Designing a minibinder against dihydrofolate reductase

The starting design is a three-helix, 69-residue minibinder against dihydrofolate reductase from Candidatus Roizmanbacteria. Its third helix lies along a largely hydrophobic surface between two target helices, with its first and second helices making contacts on either side. All structures and binding outcomes here are computed predictions, and none has been measured.

Target sequence: MTISLIAALTEKRVIGNKNRIPWHIKDDLLHFKHLTLNHTVIMGRTTFDSLMEYYKKSGRPLPDRRHVIVSRDTDYTVDLPGCFIAHSVDSALKIAVEKETAAILATASVAKGGPEGEGEVFVSGGASIFKQTIGQADRLHLTIVQGEFEGDTYFPDYSEFKKVVGKEDKKTDTGLTYTFLDLER

Starting binder: NDEDEKEEKLKEMLKIALEVEREIRKKNPDYEPDYTEEEIEEILKEYAEDYFEEDDDEFEYLLIIKLFQ

The predicted pose of the binder on its target:
């Protein structure tokens, strides 16, 4: 079981400024999709409520992922399949690993070639959740954005992740350069 | 016409995204992303220019995560 953080940040670890993400990289959306599809994703309540409200208004179900929503509000509830509430980061990680393991076992009971390798759970942010979870993370899936961006919100120090297990340099149509960088301890 | 279909879908997505932003702001006064309607429209248009060829729910899911994270 692999616990991963997934984030886009600058070389100076900027992930936001004045409540906004300063860049828009189309391939980063596809990257997030490919990594997280059919896996368990941990996110904050506000992000999840936005997803739920959008899909409720659109009349369509949430796409295929398990969601573990972090909220300190013990009265917060979600009545949707594949959605689970945690009231602490430690509880969120335990629930996510449990649900990811159960999903792998359910797939393995089907007589077909399953994916090689172990399950993977993804922490998608934001900053407070990244800071609280990075000490328990096995892997980082980072998108490193080149350029000078003002920032007031930062990804935690990740200097302990020295092992490069993947690196792909890319460029947008407007010339913004970025790197998909996969790191392990 | 593929371009007309993409434009109509973009307008639908913008309408829903703006409604969602208003609802989240009502429920959570600590809600941190503060995009104007014009900024949301610009973001949607930027992504739609290189919109994925297949129509799927994943585009909207991914965009909402980016907009409201």
């Amino acid at each position: 079981m692999t616990i991963s953080l997934i984030a886009a940040l600058t070389e100076k670890r900027v992930i936001g400024n004045k409540n906004r993400i300063p860049w828009h990289i189309k391939d980063d959306l596809l990257h997030f999709k490919h990594l997280t599809l059919n896996h368990t994703v941990i996110m904050g309540r506000t992000t999840f409520d936005s997803l739920m409200e959008y899909y409720k208004k659109s009349g369509r179900p949430l796409p295929d992922r398990r969601h573990v929503i972090v909220s300190r509000d013990t009265d917060y509830t979600v009545d949707l399949p594949g959605c689970f509430i945690a009231h602490s980061v430690d509880s969120a990680l335990k629930i996510a690993v449990e649900k990811e393991t159960a999903a792998i076992l359910a797939t393995a009971s089907v007589a077909k070639g399953g994916p090689e390798g172990e399950g993977e759970v993804f922490v998608s942010g934001g900053a407070s959740i990244f800071k609280q979870t990075i000490g328990q993370a096995d892997r980082l899936h980072l998108t490193i954005v080149q350029g000078e961006f003002e920032g007031d919100t930062y990804f935690p120090d990740y200097s302990e992740f020295k092992k490069v297990v993947g690196k792909e340099d890319k460029k947008t149509d407007t010339g913004l350069t970025y790197t998909f960088l996969d790191l392990e301890r | 016409n593929d371009e007309d279909e993409k434009e109509e879908k973009l307008k639908e997505m913008l309408k829903i995204a703006l409604e969602v932003e208003r609802e989240i702001r009502k429920k959570n006064p600590d809600y941190e992303p503060d995009y104007t309607e014009e900024e949301i429209e610009e973001i949607l248009k930027e992504y739609a220019e290189d919109y994925f060829e297949e129509d799927d729910d994943e585009f909207e899911y991914l965009l909402i995560i980016k907009l409201f994270q």

On binder helix 3, Tyr61, Leu62, Ile64 and Ile65 cover target Leu29, Phe32, Leu51 and Tyr54. Helix 1 runs along the target from Asp49 to Ser58, and helix 2 meets target His24 and Lys26. Residues belong to the binder unless marked as the target's, and "the parent" means the best design so far.

The first mutant combines Glu46Arg and Tyr47Lys on helix 2 and is a poorer predicted binder. Glu46 only grazes the target, but Tyr47 rests against target His24, Ile25, Lys26 and Leu29 and hydrogen-bonds to that isoleucine's backbone. The mutant cannot be placed reliably. Losing the ring and adding positive charge near target Lys26 are both plausible causes.

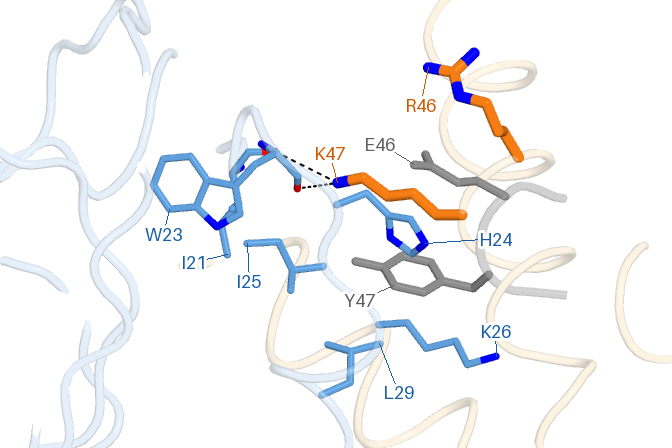
Tyr47Lys and Glu46Arg near target His24, Ile25, Lys26 and Leu29, with old side chains gray, new ones orange and target residues blue. Only one of the repeated predictions is pictured each time, with dashes for its possible hydrogen bonds; the text goes by what most predictions agree on, which may be fewer bonds.

Glu46Phe with Phe59Tyr is predicted to strengthen binding. Phe46 lies against target His24 and Lys26, which the glutamate hardly reached, and its backbone hydrogen-bonds to the lysine. On helix 3, Phe59 had no lasting contact, whereas Tyr59 meets target Leu29 and Leu30. Either ring could help by covering more surface. This mutant becomes the parent.

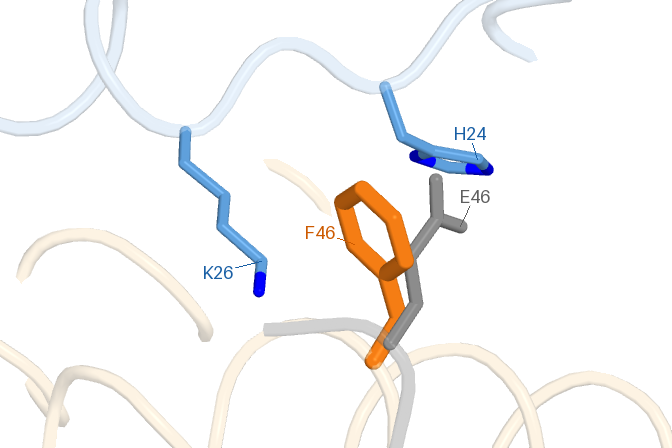
Glu46Phe beside target His24 and Lys26.

Ile65Tyr and Lys66Val, on helix 3, leave predicted binding about the same. Tyr65 keeps target Phe32 and Thr47, trades target Leu51 for Met43, and hydrogen-bonds to the backbone of target Ser124. Position 66 only skims the surface with either side chain. The site seems to have room for a ring at 65, but neither mutation is kept.

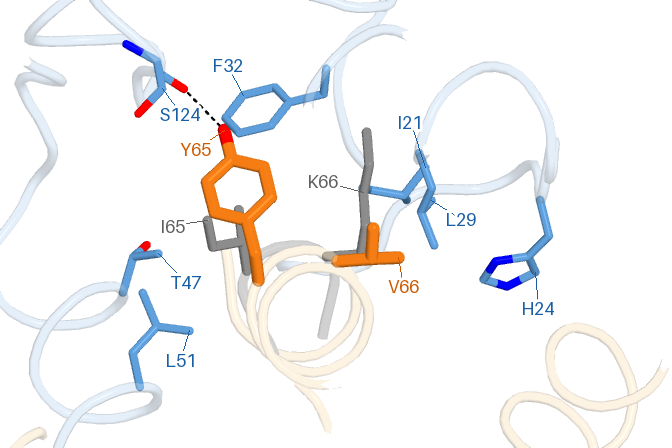
Ile65Tyr and Lys66Val among target Leu29, Phe32, Thr47, Leu51 and Ser124.

Phe68Leu, at the end of helix 3, is expected to hurt. Phe68 sits against target Ser50 and makes a backbone hydrogen bond to target Thr47, while leucine just brushes both. The broader ring probably seats the helix end in a way that a smaller hydrophobic group cannot, and it stays.

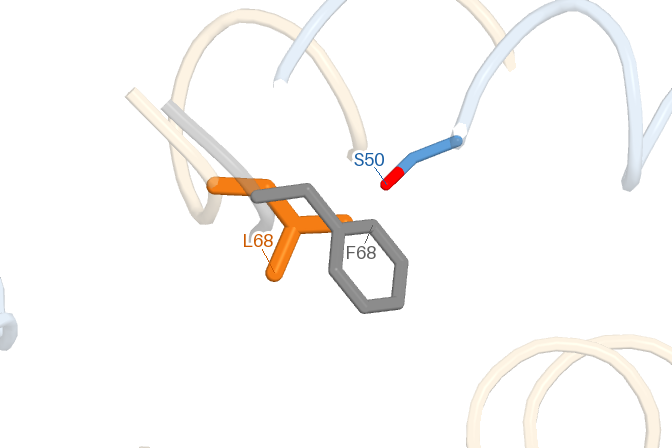
Phe68Leu next to target Ser50.

Asn28Tyr, in the loop after helix 1, outperforms the parent in silico. Asparagine scarcely reaches the target, but tyrosine lies against target Arg45 and Asp49 and hydrogen-bonds to the aspartate, which also gains a salt bridge from Lys27. A longer side chain with a polar tip appears to suit this charged patch. Tyr28 is carried forward.

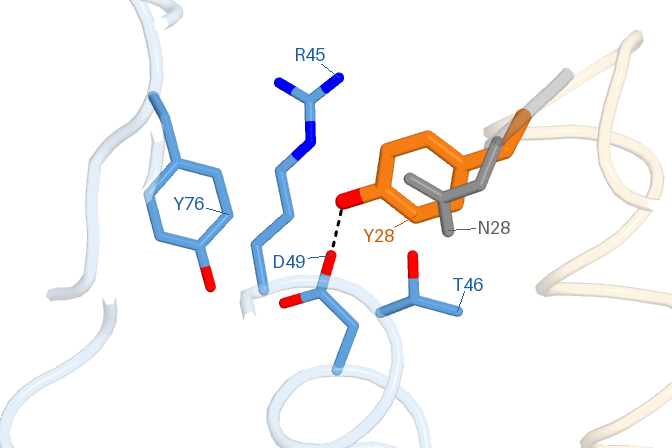
Asn28Tyr with target Arg45, Thr46, Asp49 and Tyr76.

Pairing Ile16Asn with Glu32Ala makes no real difference to the prediction. On helix 1, Ile16 touches target Tyr54, Lys57 and Ser58, and asparagine retains only the tyrosine. In the loop, Ala32 and Asp30 gain backbone hydrogen bonds to target Asn19, which Glu32 merely grazed. Loss and gain may cancel, and the parent stands.

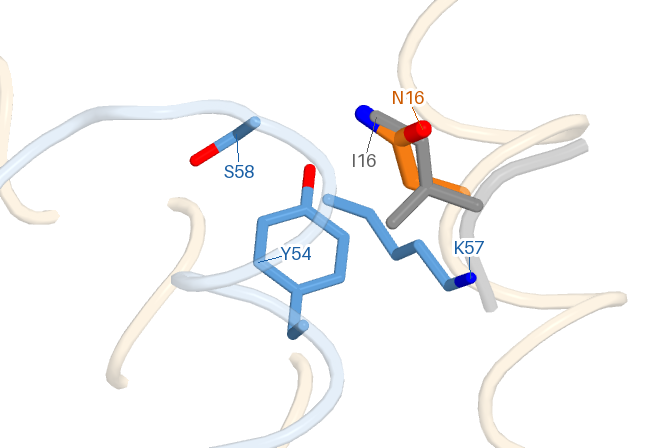
Ile16Asn facing target Tyr54, Lys57 and Ser58.

Tyr28Phe plus Glu60Ala gives a far poorer predicted binder. Phe28 still covers its patch but lacks the hydroxyl to bond with target Asp49. On helix 3, Ala60 still touches target Tyr54 but gives up the glutamate's hydrogen bond to it and the salt bridge to target Arg60. Since both positions keep their packing, the polar interactions look important, though their shares cannot be separated.

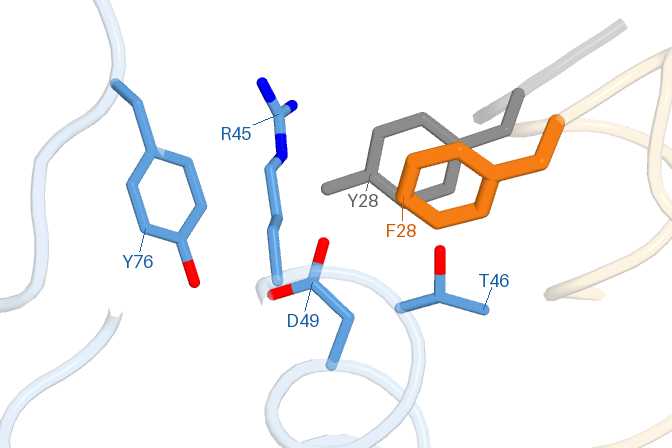
Tyr28Phe near target Arg45, Thr46 and Asp49.

With Glu49Tyr and Tyr61Lys, the design is much less likely to bind, by the model. On helix 2, Glu49's salt bridge to target Lys26 gives way to a tyrosine with no stable partner. Tyr61 nestles among target Leu51, Tyr55, Pro63, Arg65 and His67, hydrogen-bonding to the histidine. Lysine keeps part of this packing and bonds to the backbone of target Pro61, but probably fills the site poorly and brings unwelcome charge near the target's arginines.

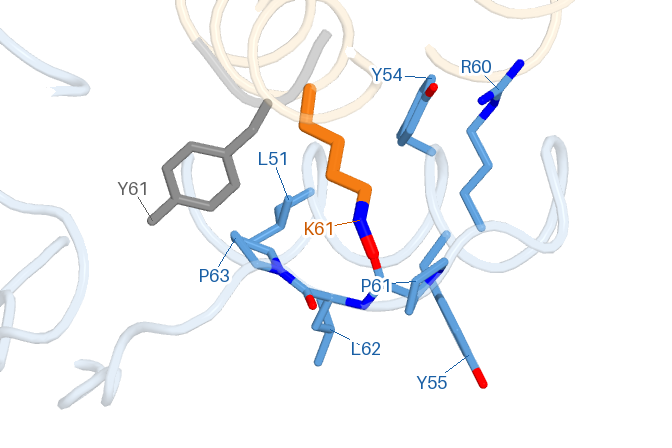
Tyr61Lys among target Leu51, Tyr54, Tyr55, Pro61 and Pro63.

Asp57Lys and Leu62Lys, both on helix 3, are predicted to weaken binding sharply. In the parent, the Asp57 backbone hydrogen-bonds to target Tyr55, and Leu62 tucks against target Leu29, Phe32 and Lys33. No dependable arrangement emerges for the mutant. Burying a charge in the leucine's hydrophobic seat is a likely problem, although the charge reversal at 57 may contribute.

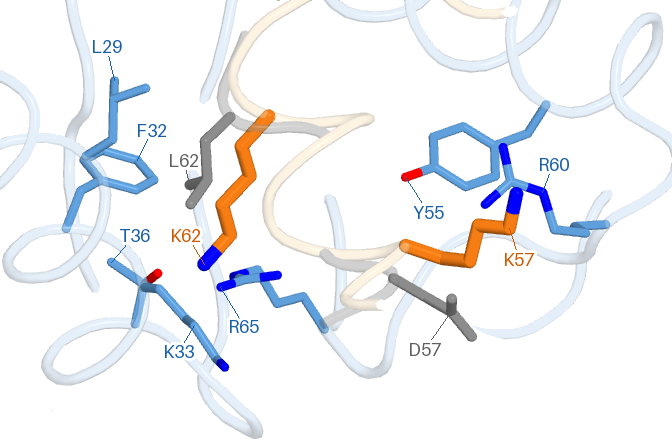
Leu62Lys and Asp57Lys laid onto the parent's pose, near target Leu29, Phe32, Lys33 and Tyr55.

The Glu58Lys and Lys66Arg mutant underperforms badly in silico. Glu58 forms a salt bridge with target Arg65, whereas Lys58 finds no lasting contact. The binder shifts, and position 66 moves from target Trp23 and His24 to target Thr47 and Ser50, while Glu60 loses its hydrogen bond to target Tyr54. Repulsion at 58 could drive the shift, but so could the bulkier arginine.

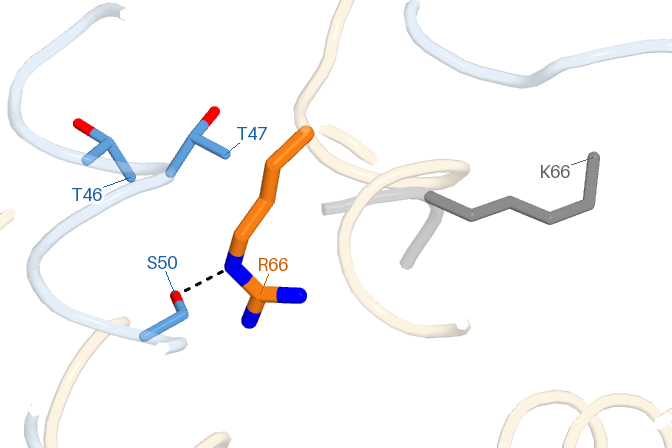
Lys66Arg near target Thr46, Thr47 and Ser50, with the parent laid onto the new pose.

Ile24Met with Ile65Leu is a better predicted binder. On helix 1, Met24 keeps target Asp49 and Ser50 and extends to target Thr46. Leu65 keeps target Phe32 and Leu51 and exchanges target Thr47 for the more hydrophobic Met43. Elsewhere, Glu12 gains a salt bridge to target Arg60, and Tyr31 a hydrogen bond to target Ser50. Both swaps preserve hydrophobic character, so the gain plausibly comes from shape. The pair joins the parent.

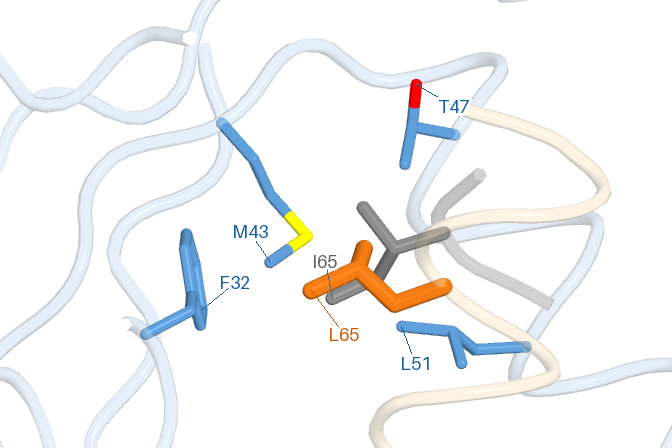
Ile65Leu among target Phe32, Met43, Thr47 and Leu51.

Glu32Lys and Asp57Glu are expected neither to help nor to hurt. Loop position 32 rests on target Asn19 with either charge, and either acid at 57 only skirts target Tyr55 and Pro63. Charge at 32 seems to matter little, and the parent is unchanged.

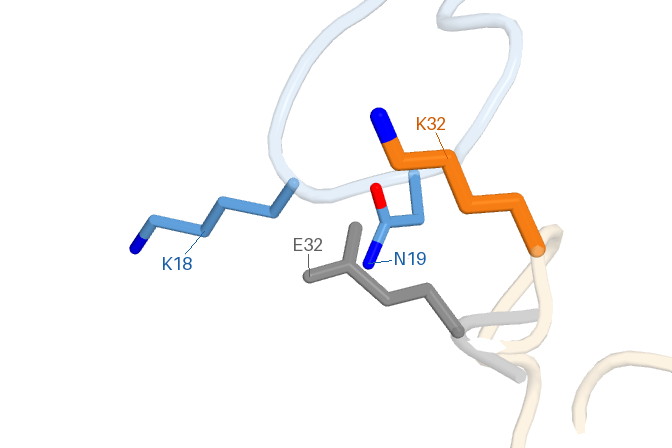
Glu32Lys beside target Lys18 and Asn19.

Combining Pro33Asn and Asp56Glu is predicted to weaken binding. Pro33 sits on target Asn19, while asparagine only brushes target Arg20. The neighbouring Glu32 loses its contact too, as does Tyr31 its hydrogen bond to target Ser50. Neither acid at 56, at the start of helix 3, holds the target. A looser loop is conceivable, but the pair does not isolate the cause.

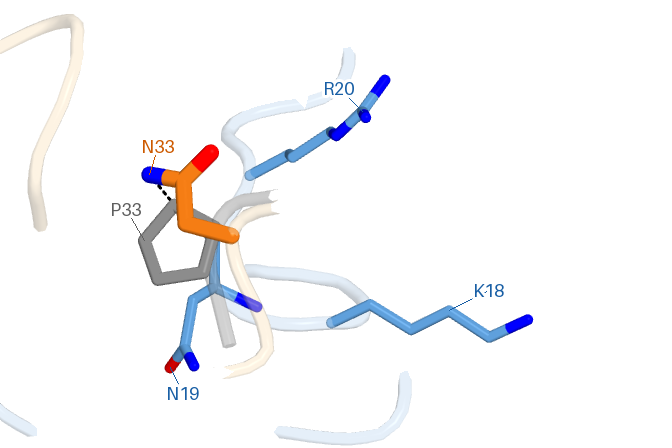
Pro33Asn near target Lys18, Asn19 and Arg20.

Tyr47Phe together with Ile64Tyr is expected to hurt a great deal. Phe47 preserves the ring's packing but loses hydrogen bonds to target His24 and the backbone of target Ile25. Tyr64 keeps target Leu51 and Tyr54 and adds target Ser50, yet helix 1 loses contacts, including Glu12's salt bridge. The missing hydroxyl, crowding at 64, or both could be responsible.

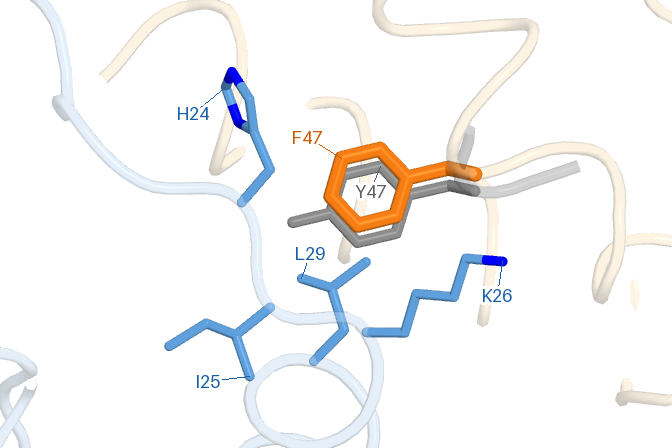
Tyr47Phe against target His24, Ile25, Lys26 and Leu29.

Asp50Phe, on helix 2, matches the parent in silico. A salt bridge to target Lys26 is replaced by a ring lying against the same residue. Lysine offers both a charged tip and a hydrocarbon stem, which may explain why either partner serves. Asp50 is retained.

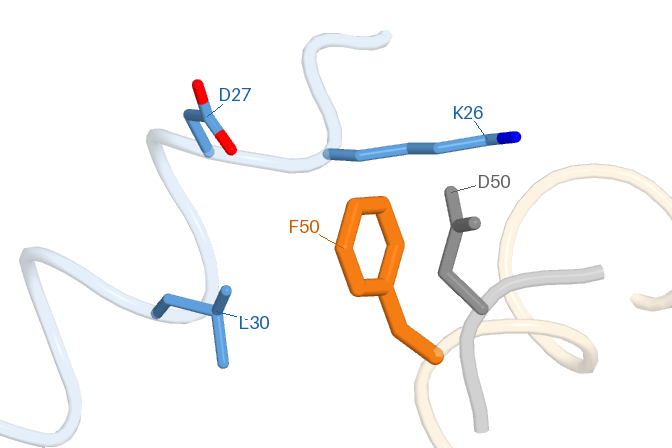
Asp50Phe near target Lys26, Asp27 and Leu30.

Glu32Gln and Phe52Leu leave the design about as likely to bind, by the model. Glutamine touches target Asn19 just as glutamate does, and position 52, in the loop after helix 2, has no persistent target contact in either form. Neither mutation is adopted.

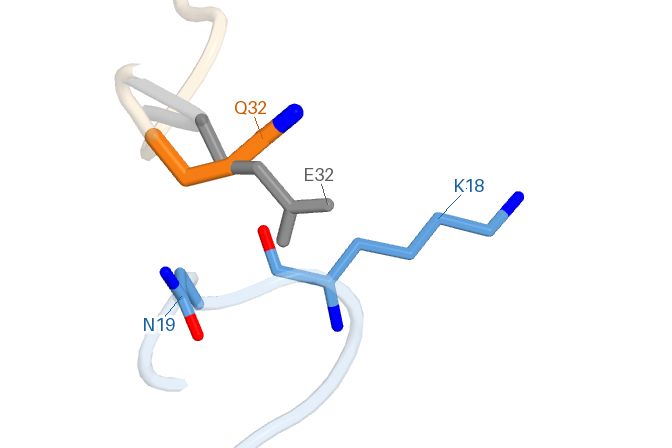
Glu32Gln beside target Lys18 and Asn19.

Pro33Asn with Ile64Val has little effect on predicted binding, so the parent stays. Valine keeps the isoleucine's contacts with target Leu51 and Tyr54. Asn33 loosens its touch on target Asn19, and Tyr31 again loses its hydrogen bond, as does Tyr47 the one to target His24. Since Pro33Asn is tolerated here, it cannot simply be blamed for the setback with Asp56Glu, and the contacts do not explain the difference.

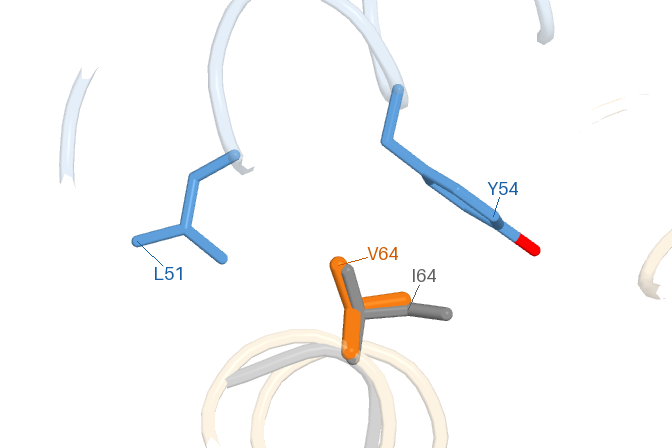
Ile64Val against target Leu51 and Tyr54.

The best design overall carries Ile24Met, Asn28Tyr, Glu46Phe, Phe59Tyr and Ile65Leu. It is a far better predicted binder than the starting design, and its interface is modelled with confidence.

Final binder: NDEDEKEEKLKEMLKIALEVEREMRKKYPDYEPDYTEEEIEEILKFYAEDYFEEDDDEYEYLLILKLFQ

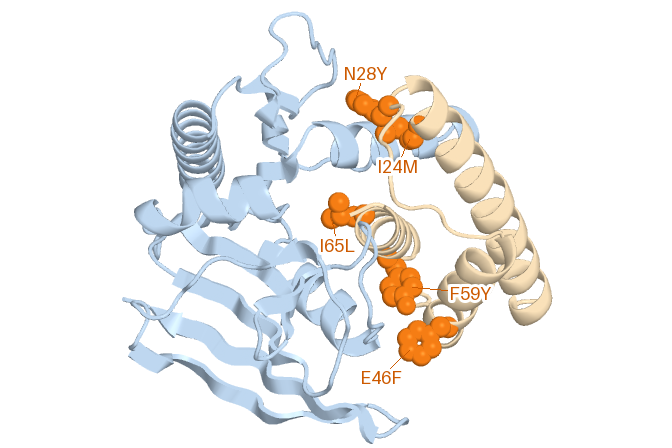
The whole final complex, with the target pale blue, the binder pale orange and side chains that differ from the start as orange spheres.

For this target, the predictions favor a hydrophobic face on helix 3. Tyr61 reaches target Pro63 and His67, Leu62 and Leu65 meet target Phe32, and a modest aliphatic residue at 64 covers target Leu51 and Tyr54. At 68, phenylalanine is preferred to leucine. Around this core they favor acids facing the target's basic residues, especially Glu58 at target Arg65 and Glu60 at target Arg60, although that evidence comes from paired mutations.

Toward the edges, the predictions favor aromatic rings. Tyr28 at target Asp49 is the clearest single gain, and both it and Tyr47 combine packing with hydrogen bonds. Phe46 and Tyr59 are favored as a pair, as are Met24 and Leu65, while positions 32 and 50 accept quite different side chains. By the model, the changes to avoid are lysines in place of the hydrophobic anchors at 47, 61 and 62, removing or reversing the acids at 58 and 60, and possibly stripping the hydroxyls at 28 and 47 or adding a bulky ring at 64.